A lone phenylalanine, the only aromatic residue in the site, stood among the alanines and isoleucines of a largely helical patch on a bacterial heme-binding protein. Arginines and acidic residues bordered this patch, which was the target of a 63-residue minibinder. All structures and binding effects described here were predicted from computer-built interfaces, not measured.

Target sequence: MALTLAEANRVVEAAIAKAGEMNIKISVAVCDAGGRLVAFNRMDGAFFAGGFGSQGKAIASAAFARPSGAIDPTRAIVQCIREAEGDHMIPSQGGMPIIRNGVIEGGCGVGGGTSEQDEECAQAGIAAL

Starting binder: MEELYELLDELDKFPFDRYYRRNFRRMREFLKNNPDLDEEEKELFRAYLKSMLQYAKDEKKRR

Predicted starting complex, target first:
Amino acid sequence: MALTLAEANRVVEAAIAKAGEMNIKISVAVCDAGGRLVAFNRMDGAFFAGGFGSQGKAIASAAFARPSGAIDPTRAIVQCIREAEGDHMIPSQGGMPIIRNGVIEGGCGVGGGTSEQDEECAQAGIAAL
Amino acid sequence: MEELYELLDELDKFPFDRYYRRNFRRMREFLKNNPDLDEEEKELFRAYLKSMLQYAKDEKKRR
Repeated sequence: MALTLAEANRVVEAAIAKAGEMNIKISVAVCDAGGRLVAFNRMDGAFFAGGFGSQGKAIASAAFARPSGAIDPTRAIVQCIREAEGDHMIPSQGGMPIIRNGVIEGGCGVGGGTSEQDEECAQAGIAAL
Repeated sequence: MEELYELLDELDKFPFDRYYRRNFRRMREFLKNNPDLDEEEKELFRAYLKSMLQYAKDEKKRR
């Protein structure tokens, strides 16, 4: 079953709730298995460049079905795929794959905190599913 | 390597637009030019192709 908008919105809201607990301001993006954006929110005061960061990390996590921080960006195949995807993919820490019953359904990416904080927020978002 | 080409063949069965068809062609070229990919690179490529295939299957179900 493909990830629904309602489910993506739950992920976004839970990630933002986690950011509030951590007293940080984030952008959070959820995409489907093909990297197409489903839901995105930017908290008031969040650094604007984190918006692109969140989307790129979500795409990377979905594409490789693993945390975006676990992707070595220097590998030739990673660069090949990034070029094919138009440089929208950001293989950097802060994104987590959405996998249910062994099936990749999408990715959740966060920007605006430290790399570790971003990843924690992404994980908290996905846990709400 | 054979599994990666089989995944690309499976993707060709879906109605992707010109942008993605070009991308899959580029990926076939990459495989031809890099016959000695290490296991990590094969795994990353496999994961990507499986994600695209899952996306294609999900889109088909929405029809």

Binder helix 3 supplied most of the starting interface. At or just before its beginning, D38, E40 and E41 formed salt bridges with target R75. Binder L44, A47 and Y48 gathered around the phenylalanine, target F64, and farther along the helix Y55 lay against target D32, A33, G34 and R36. From helix 2, N23 and F30 met the target helix that carried I77, C80 and A84. The starting binder served as the first working design, and each new design was built from and compared with the working design of the moment.

Y20W+E40Q was predicted to be neutral. On helix 2, Y20 had only grazed target R36 and E85, whereas the larger tryptophan rested against target A84 and E85. Glutamine at position 40 traded the salt bridge with target R75 for a hydrogen bond, and binder Y48 lost its packing against target E85. Small gains and losses may have cancelled, and neither substitution was kept.

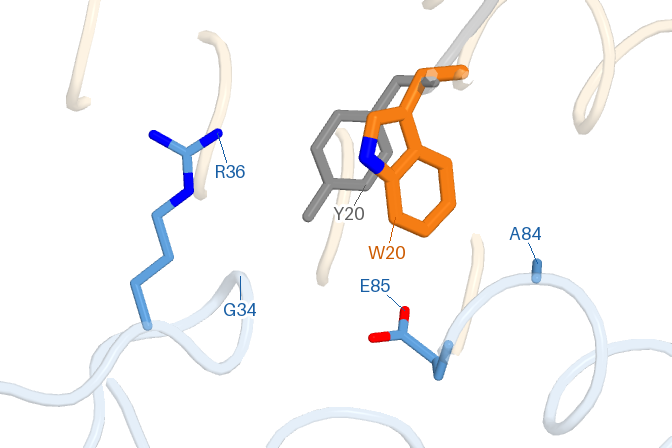
Y20W is shown with the old side chain in gray, the new one in orange, and target G34, R36, A84 and E85 in blue. Only one of the repeated predictions is pictured each time, with dashes for its possible hydrogen bonds; the description keeps to bonds found in a majority of the models.

At the same positions, Y20M+E40K also had a neutral predicted effect. Methionine, like tyrosine, merely brushed target R36 and E85. Lysine lay against target R75 but could not pair with its charge, and binder E41 lost its own salt bridge there while gaining hydrogen bonds to the backbone of target A76 and I77. Tolerance of a charge reversal suggested that the E40 ion pair contributed little.

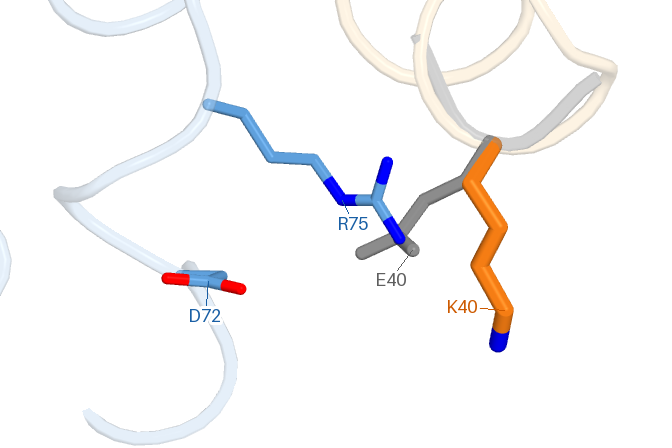
E40K is shown beside target D72 and R75.

F45Y+Y55L was predicted to be deleterious. Either ring at position 45 touched target I77. Y55, however, had covered target D32, A33, G34 and R36 and hydrogen-bonded to the arginine, while leucine reached only G34. A flat ring suits the exposed backbone around small residues, so its loss seemed the likelier cause, although the added hydroxyl at position 45 could not be excluded.

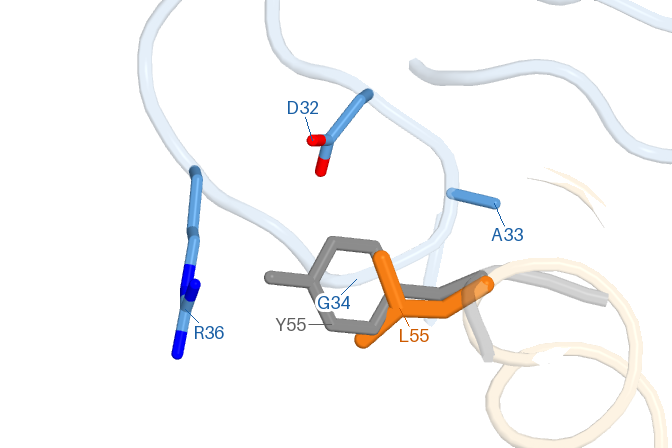
Y55L is drawn with target D32, A33, G34 and R36.

For E40W+A47T, the prediction was strongly deleterious. Tryptophan gave up the salt bridge and spread over target D72, R75 and V78. Threonine kept the alanine's contact with target F64 and added A65, while binder L44 came away from target I77. Extra bulk at either position may have unseated helix 3, and a β-branched threonine also favors a helix less than alanine does.

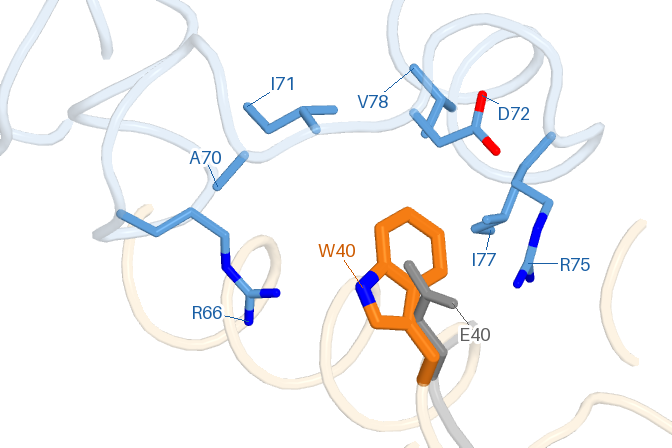
E40W appears among target residues including R66, D72, R75, I77 and V78.

E41R+F45H was likewise predicted to be strongly deleterious. E41 had paired with target R75, and both original side chains had leaned on target I77. The new binder could not be placed reliably, so its contacts were unknown. A positive charge facing an arginine and a polar ring facing an isoleucine were both plausible liabilities.

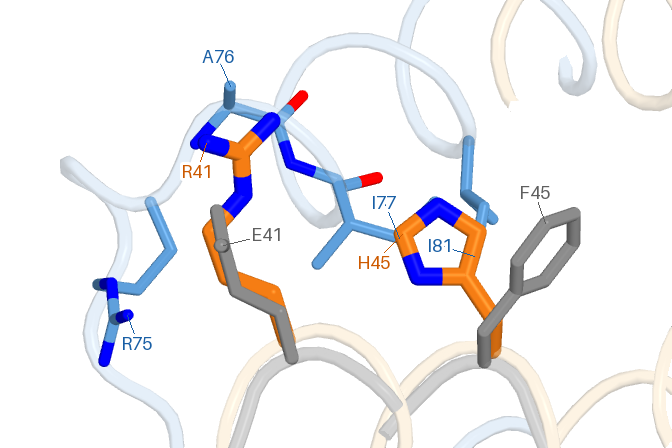
E41R+F45H is laid onto the earlier design's pose, with target R75, A76, I77 and I81.

Y20W+D58F came out neutral in the prediction. W20 rested on target E85. Near the end of helix 3, D58 had touched only target A2, and phenylalanine extended this to target M1, A33, V103 and E105. Meanwhile, packing was lost between binder Q54 and target A33, and between binder Y48 and target E85. Wider coverage at this edge brought no net gain.

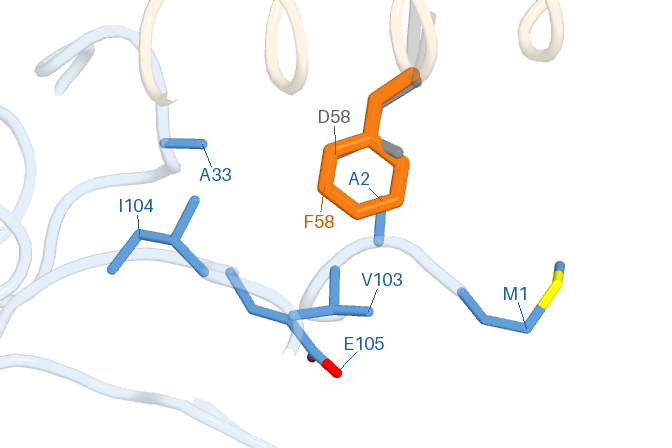
D58F is shown with target M1, A2, A33, V103, I104 and E105.

The predicted effect of Q54R+Y55F was neutral as well. Arginine lay on target A33, V103 and I104 as glutamine had, presumably through its aliphatic stem. F55 preserved the tyrosine's packing without the hydrogen bond to target R36. Set beside the earlier leucine, this suggested that the ring at position 55 mattered more than its hydroxyl.

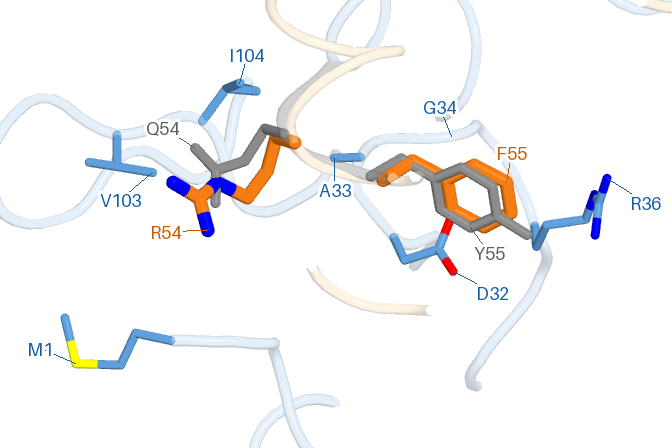
Q54R+Y55F is drawn with target residues including D32, A33, G34, R36, V103 and I104.

L44Y+F45L was predicted to be strongly beneficial and became the working design. L44 had touched target F64, R66 and I77. Tyrosine retained these, reached target I71 and V78, and hydrogen-bonded to the backbone of target D72. A long ring with a polar tip appeared well matched to a nonpolar recess with backbone at its far end. L45 maintained the contact with target I77, and its share of the gain could not be separated. Binder Y48 left target F64, but helix 2 engaged further, with R22 bonding to the backbone of target A84, R26 resting on that alanine, and N23 bonding to target E85.

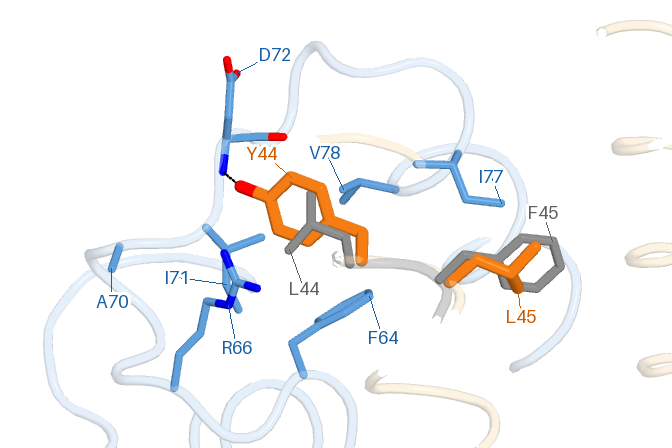
L44Y+F45L is shown with target F64, R66, A70, I71, D72, I77 and V78.

On this new background, Y44F+D58N was predicted to be deleterious. Phenylalanine kept the tyrosine's packing partners but could not bond to the backbone of target D72, while N58 touched target A2 just as aspartate had. The missing hydroxyl was the simplest explanation, though binder R22 also lost its bond to target A84, and binder Q54 its contact with target A33.

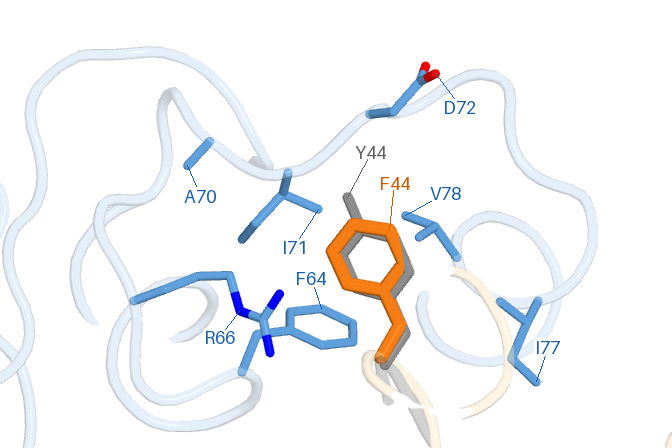
Y44F appears with target residues including F64, R66, I71, D72 and V78.

R22I+Y48F drew a strongly deleterious prediction. Isoleucine surrendered the arginine's bond to the backbone of target A84 and found no lasting partner. F48 kept the main-chain hydrogen bond to target A63 and packed against target A63, I81, E85 and M89, but had no hydroxyl to offer the E85 carboxylate. Added nonpolar contact apparently failed to repay the lost hydrogen bonds, and either substitution could have been responsible.

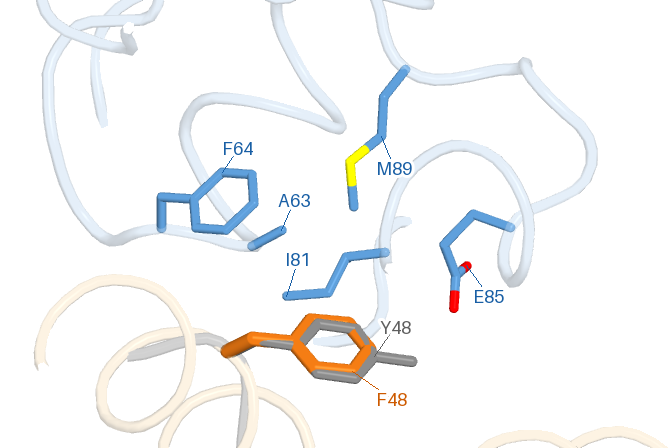
Y48F is drawn with target A63, F64, I81, E85 and M89.

Y48H+Y55S was also predicted to be strongly deleterious. Histidine still met target A63, I81 and E85 but made no hydrogen bond to the glutamate, probably because it was too short, and binder N23 lost its bond to the same residue. Serine at position 55 touched only target A33. The result fitted the earlier signs that both the Y48 hydroxyl and the ring at position 55 were useful, without separating them.

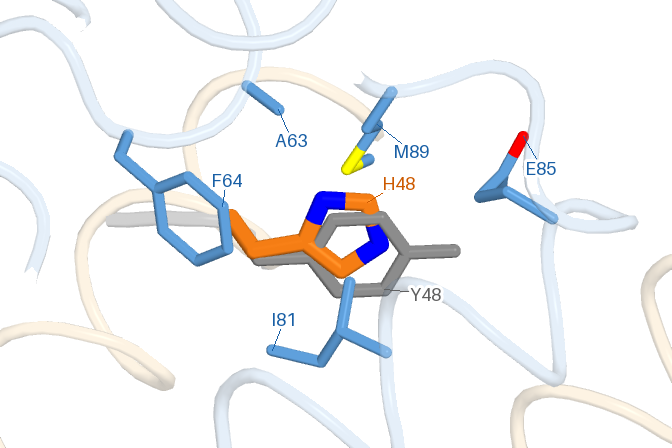
Y48H is shown near target A63, F64, I81, E85 and M89.

With Y20E+E41M, the predicted effect was neutral, and the working design was unchanged. E20 replaced the tyrosine's packing and hydrogen bond at target R36 with a salt bridge. M41 gave up the ion pair with target R75 and the backbone bonds to target A76 and I77, but lay against those same residues. Nonpolar packing, or the new salt bridge, may have made up the difference.

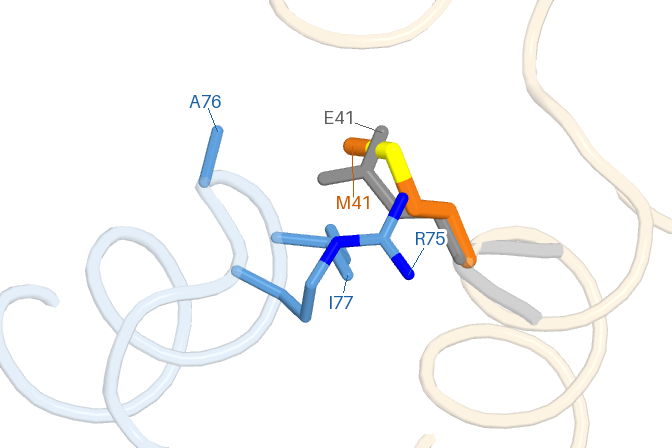
E41M appears beside target R75, A76 and I77.

Y44S+A47L was predicted to be strongly deleterious. Serine touched target F64 and hydrogen-bonded to R66, but fell short of target I71, D72, I77 and V78. Leucine, one helical turn along, added target R66 to the alanine's contact with F64. Emptying the recess probably cost much, and crowding at position 47 may have added to the penalty.

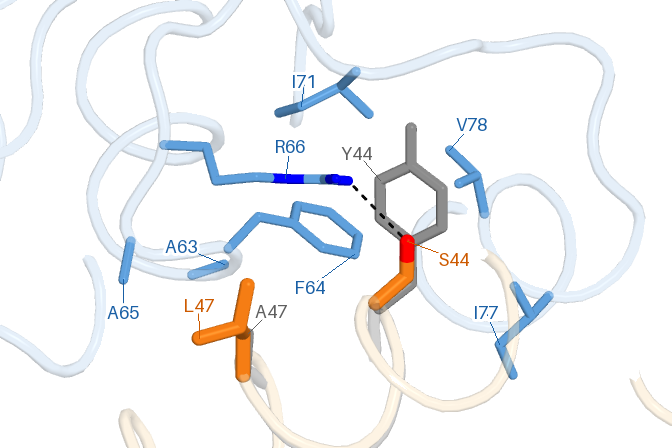
Y44S+A47L is drawn with target residues including F64, R66, I71, I77 and V78.

The prediction for E41T+A47M was again strongly deleterious. Threonine hydrogen-bonded to target R75 and touched I77, without the glutamate's salt bridge or backbone bonds. Methionine reached target F64 and R66. On helix 2, R22, N23 and R26 lost contacts with target A84 or E85 as Y19 and Y20 gained others. Since position 41 had tolerated losing its charge, a shift forced by the larger residue 47 was a reasonable, though unproven, reading.

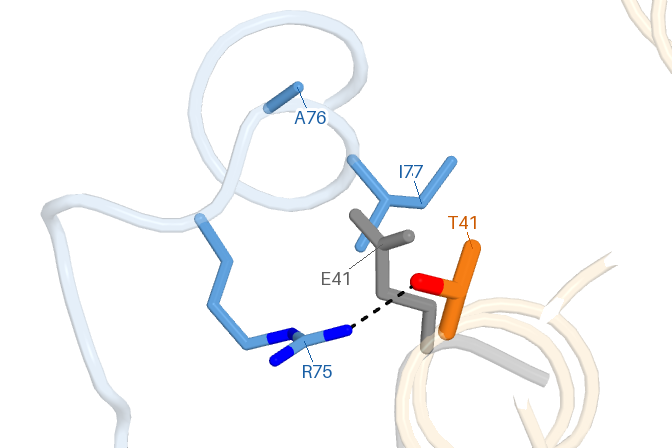
E41T is shown with target R75, A76 and I77.

Y19W+E40L was predicted to be neutral and was not retained. Tryptophan exchanged the tyrosine's hydrogen bonds to the backbone of target A84 and E85 for packing against E85. Leucine rested on target R75, removing both a salt bridge and an unfavorable approach to the like-charged target D72. Those effects may have offset each other, and even the accompanying loss of the binder's E41 salt bridge and R22 hydrogen bond was tolerated.

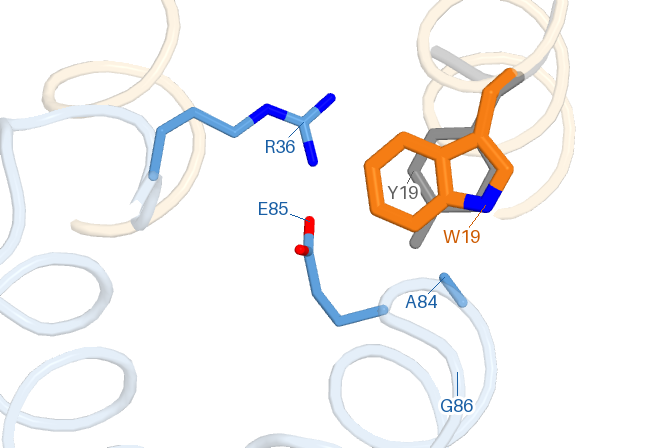
Y19W appears with target R36, A84, E85 and G86.

A strongly deleterious effect was predicted for A47Y+R62L. Tyrosine lay against target F64 and A65, and binder R22 lost its bond to target A84. R62, near the binder's C terminus, had only skimmed target A2 and L3, and leucine made no persistent contact. Threonine, leucine, methionine and tyrosine at position 47 had each accompanied a large loss. None was tested alone, but together they implied little spare room against target F64.

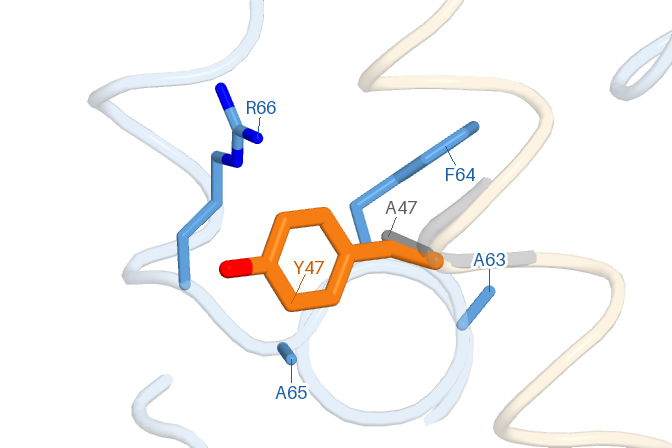
A47Y is drawn beside target A63, F64, A65 and R66.

Y19Q+M52Q was predicted to be beneficial, and both substitutions entered the working design. Q19 gave up the tyrosine's backbone hydrogen bonds and only brushed target A84. On helix 3, Q52 grazed target A33 and G34, where methionine had packed against the glycine. Binder R26 gained a salt bridge with target E83, while binder R22 lost its bond to target A84. The new ion pair may have helped, but the substituted residues' own contacts did not explain the gain.

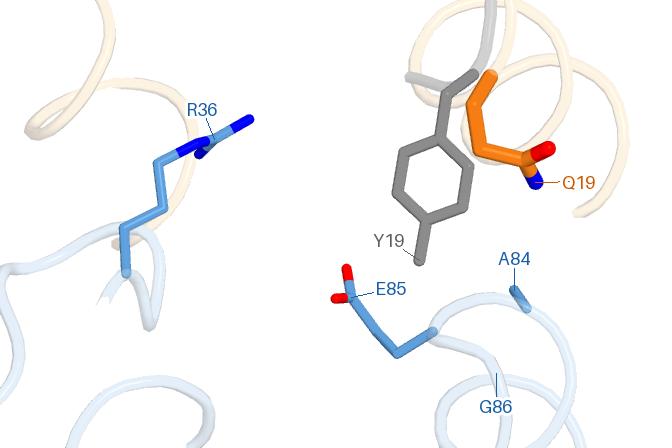
Y19Q is shown with target R36, A84, E85 and G86.

Against that design, K13G+M27L was predicted to be strongly deleterious. Position 13, on helix 1, had no stable target contact before or after, although glycine can weaken a helix. On helix 2, M27 had reached target C80 and I81, and the shorter, branched leucine did not. Binder N23 parted from target A84, and binder R26 lost its salt bridge with target E83. New contacts from binder M1 to target A76, and from binder L4 to target I77 and C80, suggested that the binder had tilted.

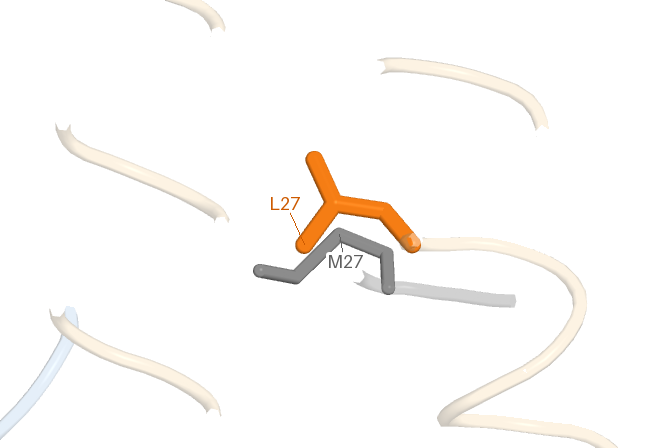
M27L is shown with the old binder laid onto the new pose and no target residue near enough to draw.

M27L+E43A was predicted to be strongly deleterious too. Position 43, on helix 3, scarcely met target R66 as either glutamate or alanine. L27 again lost hold of the target, with the same losses at binder N23 and R26 and the same gains at binder M1 and L4. The recurrence of this pattern with a different partner substitution pointed to M27L, and suggested that methionine helped to seat helix 2.

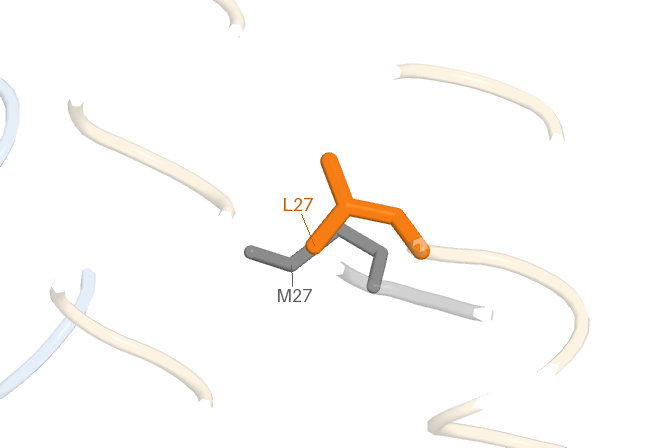
M27L is drawn with the old binder superposed on the new pose, with no target residue close enough to appear.

The best design overall carried Y19Q+L44Y+F45L+M52Q. Together these substitutions were predicted to be strongly beneficial relative to the start, and the interface was modelled with confidence.

Final binder: MEELYELLDELDKFPFDRQYRRNFRRMREFLKNNPDLDEEEKEYLRAYLKSQLQYAKDEKKRR

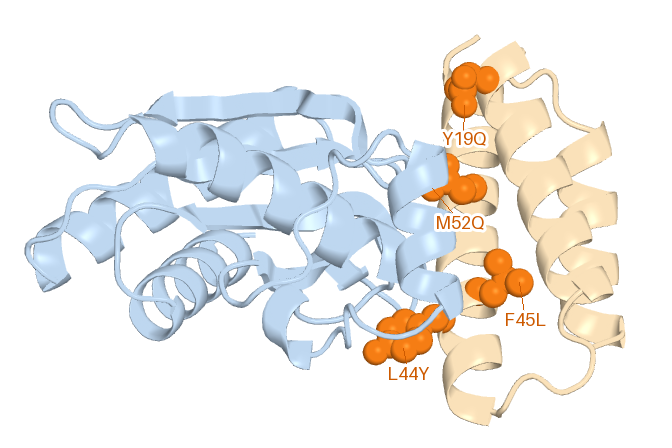
The whole final complex is shown with the target in pale blue, the binder in pale orange, and the side chains that differ from the start as orange spheres.

The predictions favored an interface carried by binder positions 44, 47, 48 and 55 on helix 3 and position 27 on helix 2, although each role was inferred from paired substitutions. Position 44 was best served by tyrosine, with its ring among target F64, I71, I77 and V78 and its hydroxyl on the backbone of target D72, accompanied by leucine at position 45. Alanine was favored at position 47 against target F64, tyrosine at 48 to bond with target E85, and an aromatic ring at 55 over target D32, A33, G34 and R36. Methionine at position 27 reached target C80 and I81, while binder N23 and R26 made polar contacts with target A84 and E83.

Binder positions 19, 20, 40, 54 and 58 accepted different chemistry, and added bulk there brought no predicted gain. The predictions argued against enlarging residue 47, removing the hydroxyl at 44 or 48, removing the ring at 55, or replacing M27 with leucine. They also disfavored a positive charge at 41 combined with a polar residue at 45. On this target, side chains of suitable reach with well-placed hydroxyls appeared to count for more than a wider footprint.